# Substitutions in a nanobody against Pathogenicity locus

The target is Pathogenicity locus.

Target sequence: MPTTGALRFTAPEREVLLATRGVGPKVVERLEQMGLHTLAALADADARDLLEQGARLSGSSCWKNSPQARAAIQAAIASALAHVDGTR

Starting nanobody sequence: EVQLVESGGGLVQPGGSLRLSCAASGFKIRFGRMSWVRQAPGKGLEWIGRIRFFGYKKYNPSLQSLVTISRDNSKNTLYLQMNSLRAEDTATYYCARERYLLSGGDDYWGQGTTVTVSS

Folding the sequences together gives this model.
Amino acid sequence: MPTTGALRFTAPEREVLLATRGVGPKVVERLEQMGLHTLAALADADARDLLEQGARLSGSSCWKNSPQARAAIQAAIASALAHVDGTR
Amino acid sequence: EVQLVESGGGLVQPGGSLRLSCAASGFKIRFGRMSWVRQAPGKGLEWIGRIRFFGYKKYNPSLQSLVTISRDNSKNTLYLQMNSLRAEDTATYYCARERYLLSGGDDYWGQGTTVTVSS
Repeated sequence: MPTTGALRFTAPEREVLLATRGVGPKVVERLEQMGLHTLAALADADARDLLEQGARLSGSSCWKNSPQARAAIQAAIASALAHVDGTR
Repeated sequence: EVQLVESGGGLVQPGGSLRLSCAASGFKIRFGRMSWVRQAPGKGLEWIGRIRFFGYKKYNPSLQSLVTISRDNSKNTLYLQMNSLRAEDTATYYCARERYLLSGGDDYWGQGTTVTVSS
């Protein structure tokens, strides 16, 4: 059987995300639910696409429409990009 | 660095079909927001269509019956299938990665590949 659990950020990667202003465990969980489980993948993504998909997965527009969620996703992508640029 | 290299252009007869490729490096196209754009000689840029991370596609309505965008994530390659080609489809075809960053990121473009439809 293939692995049945969701792929997750590693502990160091999660720490980078949680250190980002506005990014808490709920935002990290949303990213993992979308299949974005590495900082490299997150760095390549577009915030517009992630906000739309997050709303689809949750069945709720509240998260997508939140200015806080939009800012958090943009900040998470920026943090991921800065991190992977430093390691590339 | 991000690089996009188009290929597959050439001479094709009217009514023919052609598949263009765009090999990407420096990022994974699976996660990106990717577009095809063309420019006929002496004309402006014409957007063809886009594919997004989650597989959603959007096409220029005037071209949607003639083109199909796809990708092969294992090869990090974007494709444009064109059918029923006409002389007006003669153009240089570019692939592009759309980016919007807080720091002011811009789209990335390939060098283009030229398609000539001879009548």

All structures and outcomes here are computed predictions about the binding interface, not measurements.

## R33E and Y56Q

Problem: In the binder's CDR1, R33 lies against target D46 and the like-charged R48 and forms a salt bridge with D49. In CDR2, Y56 touches and hydrogen-bonds to target R56. What do R33E and Y56Q do?

Solution: The candidate is predicted to bind more weakly, so the starting design remains the incumbent, the best so far. No reliable pose emerges. Glutamate might suit target R48, but D46 and D49 probably repel it.

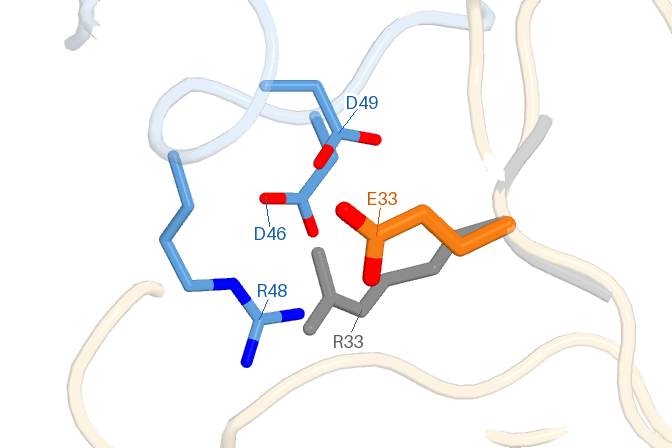
R33E overlaid on the incumbent's pose, with the old side chain gray, the new one orange, and target D46, R48 and D49 blue. The close-ups each come from a single predicted structure, whose polar contacts are dashed; a bond that most other predictions lack is treated as absent in the text.

## F31E and R33T

Problem: Binder F31, in CDR1, rests on target L36, A41 and D44, while R33 pairs with target D49. How do F31E and R33T fare?

Solution: They are predicted to weaken binding, and the binder's placement is uncertain. Glutamate would bring negative charge to a partly nonpolar patch beside target D44, and threonine cannot form a salt bridge.

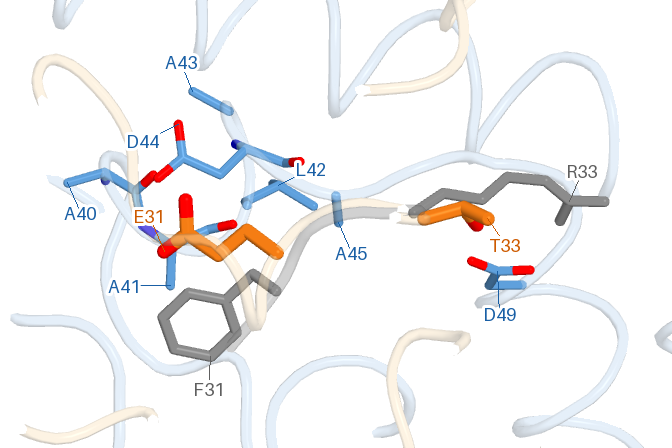
F31E and R33T overlaid on the incumbent's pose near target A41, D44 and D49.

## R52Y and F54L

Problem: In CDR2, R52 forms a salt bridge with target D49 near the positive R56, and F54 covers target M34, D49, L50 and Q53. What follows from R52Y and F54L?

Solution: This candidate is inferior by the score and has no dependable pose. Losing the charge pair, the broad aromatic surface or both could be responsible.

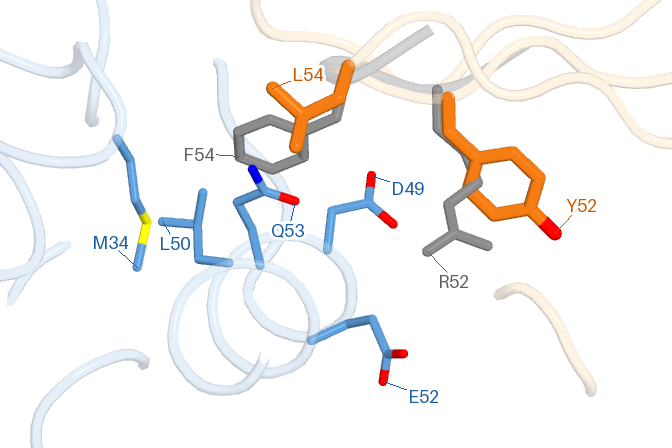
R52Y and F54L overlaid on the incumbent's pose near target M34, D49, L50 and Q53.

## R97N and R99G

Problem: In CDR3, R97 holds target D44 by a salt bridge and a hydrogen bond to its backbone, while R99 bonds to the backbone of target A43. What happens with R97N and R99G?

Solution: Binding is less likely, by the model. The new contacts are unresolved, but asparagine and glycine plausibly lack the reach to replace either arginine.

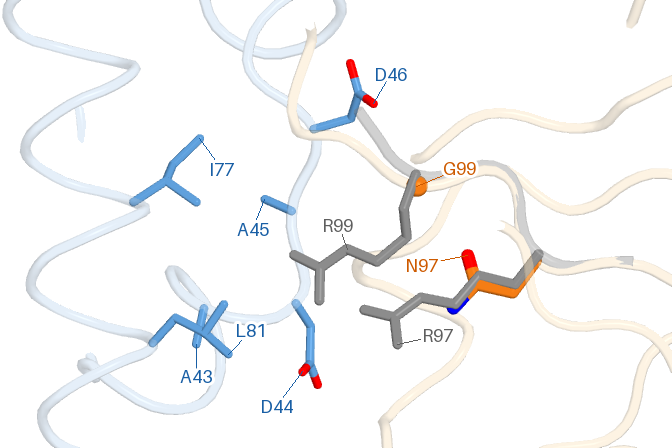
R97N and R99G overlaid on the incumbent's pose near target A43 and D44.

## F31W and R33N

Problem: F31W enlarges the binder's ring over target L36, A41 and D44, and R33N neutralizes the partner of target D49. How does the interface respond?

Solution: The modelled interface deteriorates, leaving no trustworthy pose. Tryptophan may crowd the patch, though the missing salt bridge could suffice as an explanation.

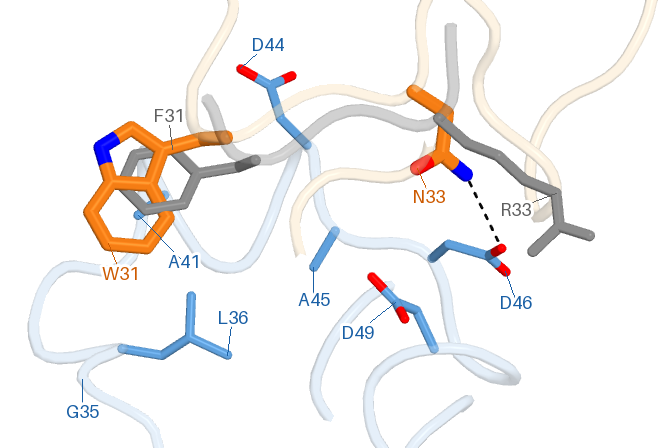
F31W and R33N near target L36, A41, D44 and D49.

## F53M, L102R and G105E

Problem: In CDR2, F53 sits on target L36 and L50. In CDR3, L102 touches target Q74 and G105 has no consistent partner. What do F53M, L102R and G105E bring?

Solution: The candidate is predicted to bind more tightly and becomes the incumbent. M53 and R102 keep the same partners, and E105 still has none. Flexible methionine may fit the target's leucines better, but the contacts do not reveal which substitution helps.

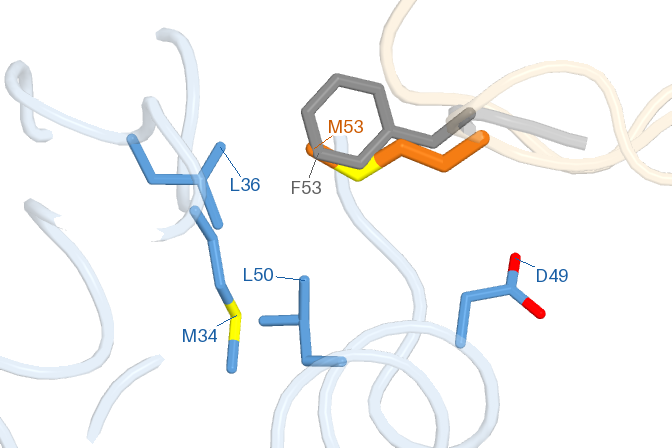
F53M near target M34, L36, D49 and L50.

## F31L and D107F

Problem: Binder F31 contacts target L36, A41 and D44, whereas D107 in CDR3 makes no lasting contact. What is the effect of F31L and D107F?

Solution: Predicted binding is about the same, so the incumbent stays. L31 keeps target A41 and D44 but loses L36, and F107 finds no partner. Elsewhere, binder M53 meets target D49, E98 forms a salt bridge with target R48, and R99 bonds to the backbone of target A45. These gains may offset the loss.

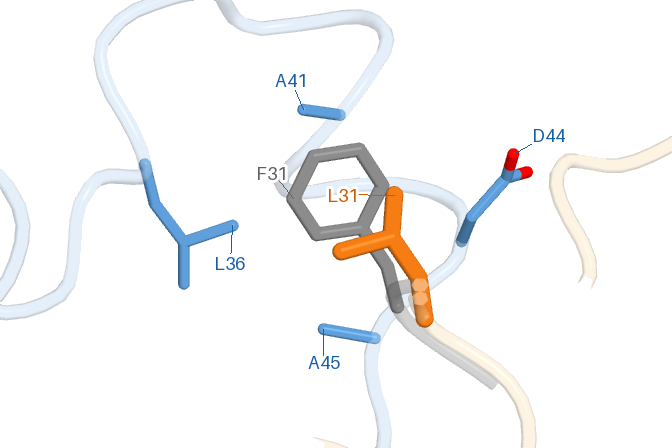
F31L near target L36, A41, D44 and A45.

## R97Y and R99Y

Problem: Binder R97 engages target D44, and R99 the backbone of target A43. How do the aromatic substitutions R97Y and R99Y compare?

Solution: The pair is inferior by the score, and the pose is unsettled. Tyrosine can donate a hydrogen bond, but its neutral ring probably suits this acidic stretch less well.

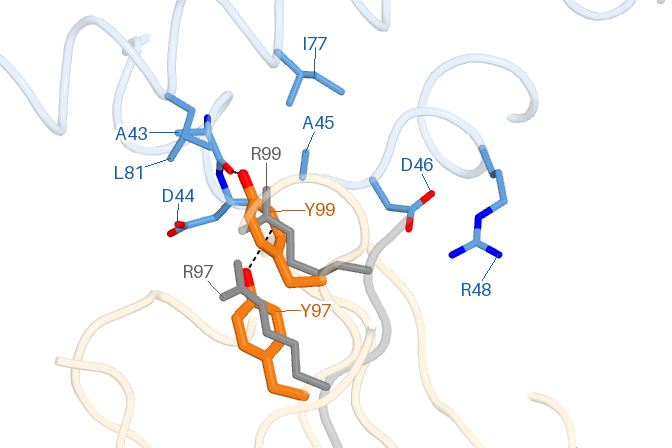
R97Y and R99Y near target A43, D44 and D46.

## E98I and R99K

Problem: In CDR3, E98 only grazes target D46, while R99 bonds to the backbone of target A43. What comes of E98I and R99K?

Solution: The candidate is predicted to bind far more weakly and cannot be placed reliably. Lysine keeps the charge but may miss arginine's hydrogen-bonding geometry. Isoleucine could also contribute.

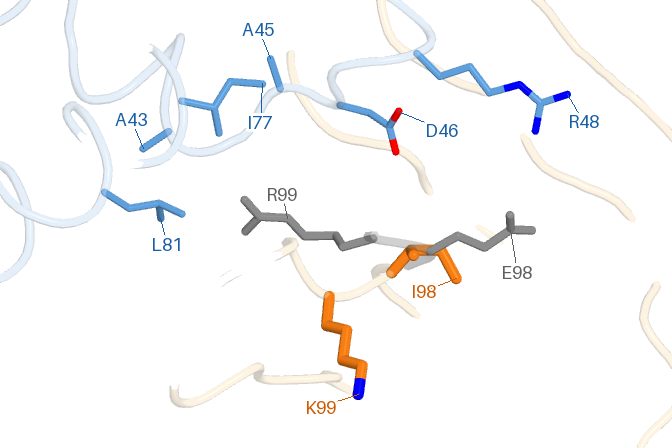
E98I and R99K near target A43, D46 and R48.

## F31M, R33G and F54I

Problem: Binder F31 covers target L36, A41 and D44, R33 meets target R48 and D49, and F54 now touches target M34 and Q53. What do F31M, R33G and F54I do together?

Solution: The modelled interface deteriorates sharply, with no clear pose. Removing two rings and a salt bridge probably costs both packing and attraction.

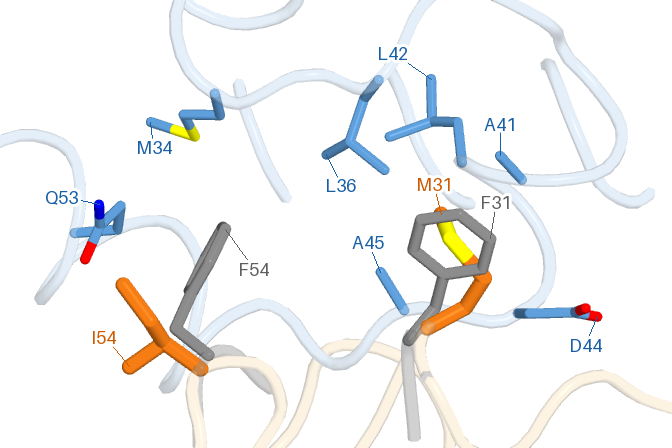
F31M and F54I overlaid on the incumbent's pose near target M34, L36, A41 and Q53.

## R33T and R102L

Problem: R33T changes the binder's partner for target D49, and R102L restores the original residue beside target Q74. Where does that leave binding?

Solution: It is far less likely, by the model, and the contacts are uncertain. Shedding two positive charges may reduce attraction to a site rich in aspartates.

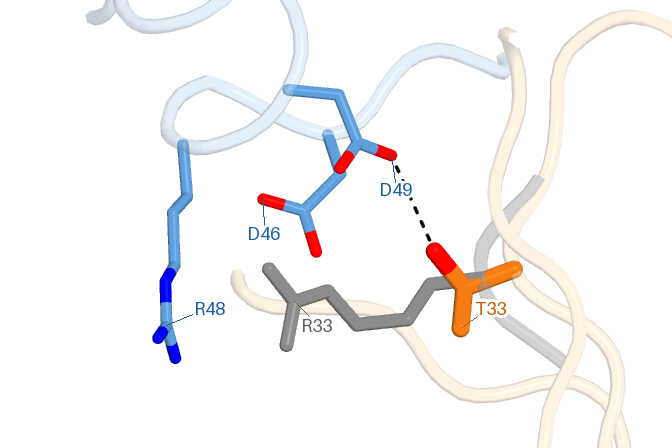
R33T near target D46, R48 and D49.

## M53F and R97W

Problem: Binder M53 lies on target L36 and L50, and R97 pairs with target D44. What results from M53F and R97W?

Solution: The candidate is far inferior by the score, without a credible pose. Phenylalanine fits in the starting design, so bulky, neutral tryptophan is a plausible cause, although the reversal may also cost something.

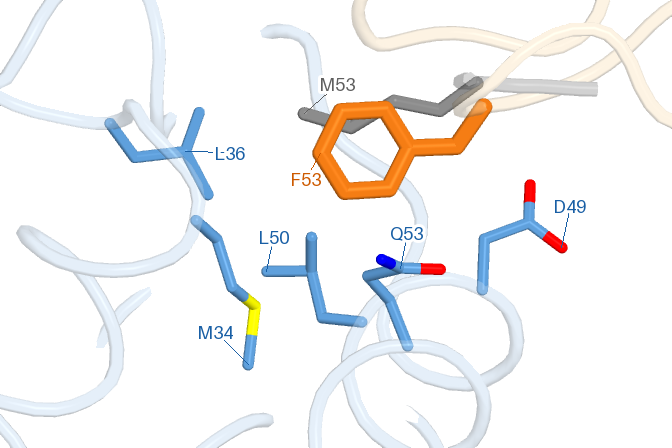
M53F near target M34, L36 and L50.

## R33K and M53I

Problem: R33K keeps the binder's positive charge by target D49, and M53I keeps a nonpolar group by target L36 and L50. How does this pair fare?

Solution: It is predicted to weaken binding greatly. No firm pose shows why, but shape may matter: lysine lacks arginine's flat tip, and isoleucine branches close to the backbone.

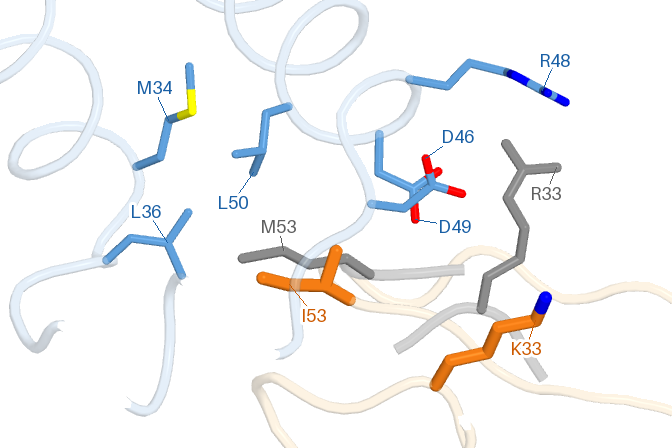
R33K and M53I near target L36, D49 and L50.

## F31E and K58D

Problem: Binder F31 rests on target L36, A41 and D44, while K58 in CDR2 has no regular partner. What happens with F31E and K58D?

Solution: Much weaker binding is predicted, with the placement in doubt. Glutamate again probably sacrifices nonpolar packing and repels target D44. The share due to K58D is unknown.

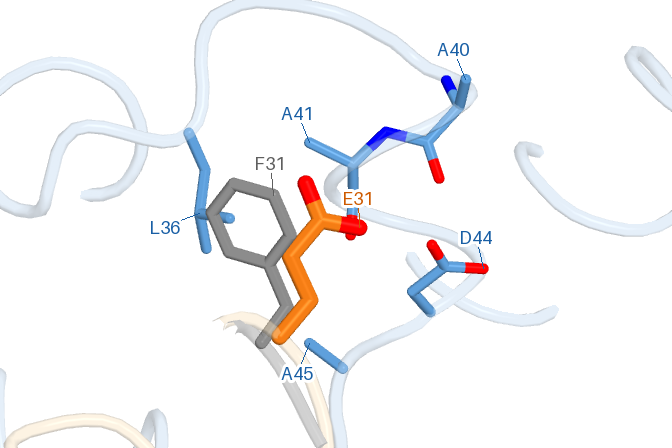
F31E overlaid on the incumbent's pose near target L36, A41 and D44.

## R33H and Y56E

Problem: Binder R33 pairs with target D49, and binder Y56 leans on and hydrogen-bonds to target R56. What do R33H and Y56E change?

Solution: The candidate is far less likely to bind, by the model, and its pose is unresolved. Any attraction between glutamate and target R56 may be outweighed by the switch to shorter, mostly neutral histidine.

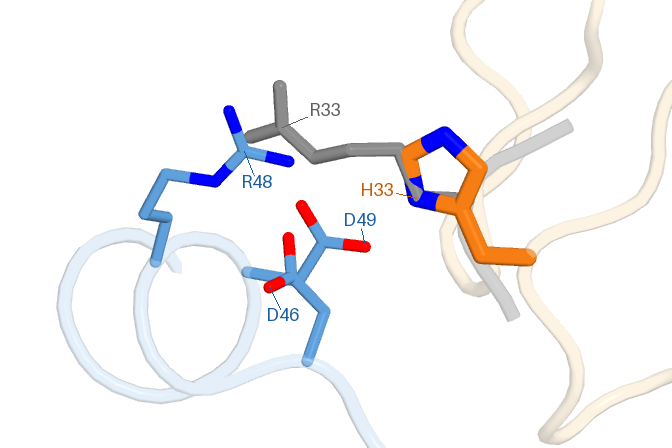
R33H near target D46, R48 and D49.

## F31E and Y100K

Problem: Binder F31 touches target L36, A41 and D44. In CDR3, Y100 lies against target R48 and makes a backbone hydrogen bond to D46. How do F31E and Y100K perform?

Solution: The modelled interface deteriorates severely, and no arrangement is convincing. Like charges may be responsible, with glutamate near target D44 and lysine near target R48.

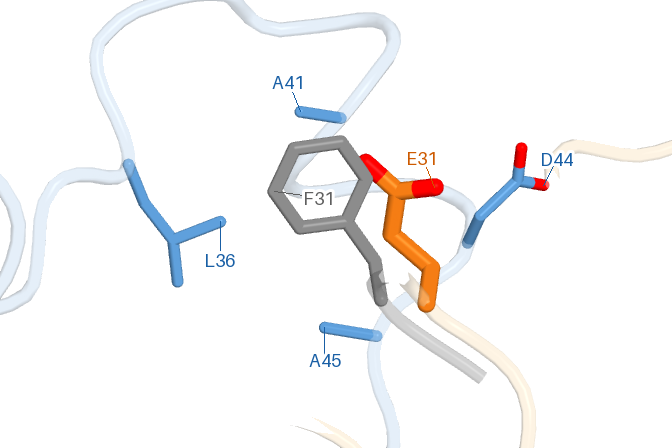
F31E near target L36, A41, D44 and A45.

## E98R and Y100V

Problem: Binder E98 brushes target D46, while Y100 bonds to that residue through its backbone and touches target R48. What follows from E98R and Y100V?

Solution: They are predicted to strengthen binding, and both join the incumbent. R98 makes a backbone hydrogen bond to target R48, and V100 makes one to target Q74. Binder R99 gains the backbone of target A45 and R102 meets target A75, while R97 loses its salt bridge to target D44. This suggests that CDR3 settles differently as a whole.

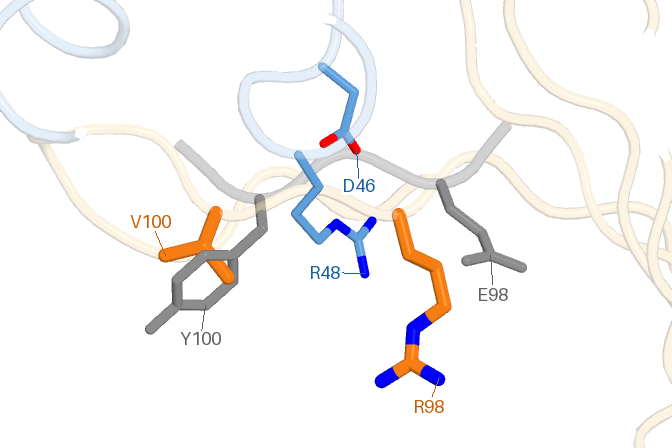
E98R and Y100V near target D46 and R48.

## Y56G and K58D

Problem: Binder Y56 now simply rests against target R56, and binder K58 has no stable contact. What is the effect of Y56G and K58D?

Solution: Superior by the score, this candidate becomes the incumbent. Neither new residue has a steady partner, but binder M53 and F54 now press on target D49, with M53 adding a backbone hydrogen bond. Binder R52 is no longer close to the like-charged target R56. M53 loses target L50, and R97 its bond to the backbone of target D44. Glycine may let CDR2 shift into a better fit, though its effect is not isolated.

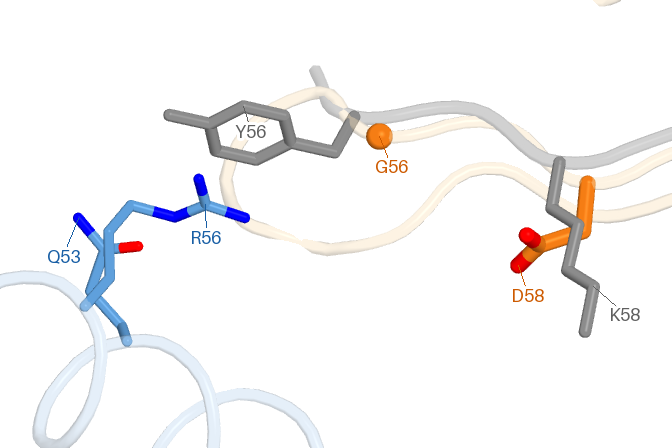
Y56G and K58D with target Q53 and R56.

## R99K and R102L

Problem: Binder R99 bonds to the backbone of target A43 and A45, and R102 touches target A75. What do R99K and R102L do?

Solution: The candidate is predicted to bind far more weakly, so the incumbent stays. The pose is uncertain, but lysine may be unable to span both backbone sites, and leucine may add to the loss.

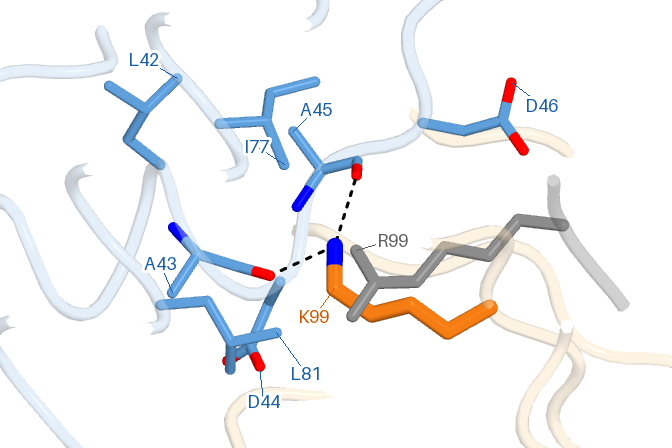
R99K near target A43, D44 and A45.

## The design with F53M, Y56G, K58D, E98R, Y100V, L102R and G105E

The last incumbent is the best overall. It is predicted to bind far more tightly than the starting design, and its interface is modelled with moderate confidence.

Final sequence: EVQLVESGGGLVQPGGSLRLSCAASGFKIRFGRMSWVRQAPGKGLEWIGRIRMFGGKDYNPSLQSLVTISRDNSKNTLYLQMNSLRAEDTATYYCARRRVLRSGEDDYWGQGTTVTVSS

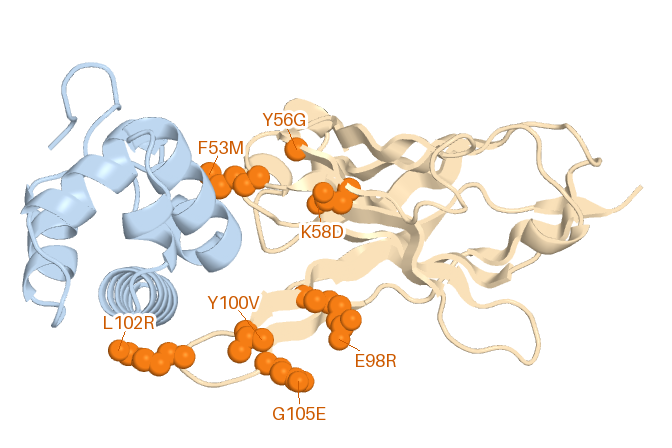
The final complex, with the target pale blue, the binder pale orange and the side chains that differ from the start as orange spheres.

## What this target wants

The predictions favor arginines along the target's largely acidic stretch from A43 to E52. Binder R33 pairs with target D49, R52 with target E52, and R99 bonds to the backbone of target A43 and A45. Binder R98 and K28 add backbone hydrogen bonds to target R48 and D44, respectively.

They also favor nonpolar packing around these bonds: binder F31 on target L36 and A41, M53 on target L36, F54 on target M34 and L50, and L101 on target L81. Binder R102 rests on target A75. Leucine appears tolerable at binder position 31, and position 56 can do without a side chain.

The modelled results argue against glutamate at binder position 31 and against replacing R33 or R99, even with lysine. Candidates replacing R97 also fare worse, although its bonds to target D44 are absent from the final design. Because every candidate combines substitutions, these preferences for single positions remain inferences.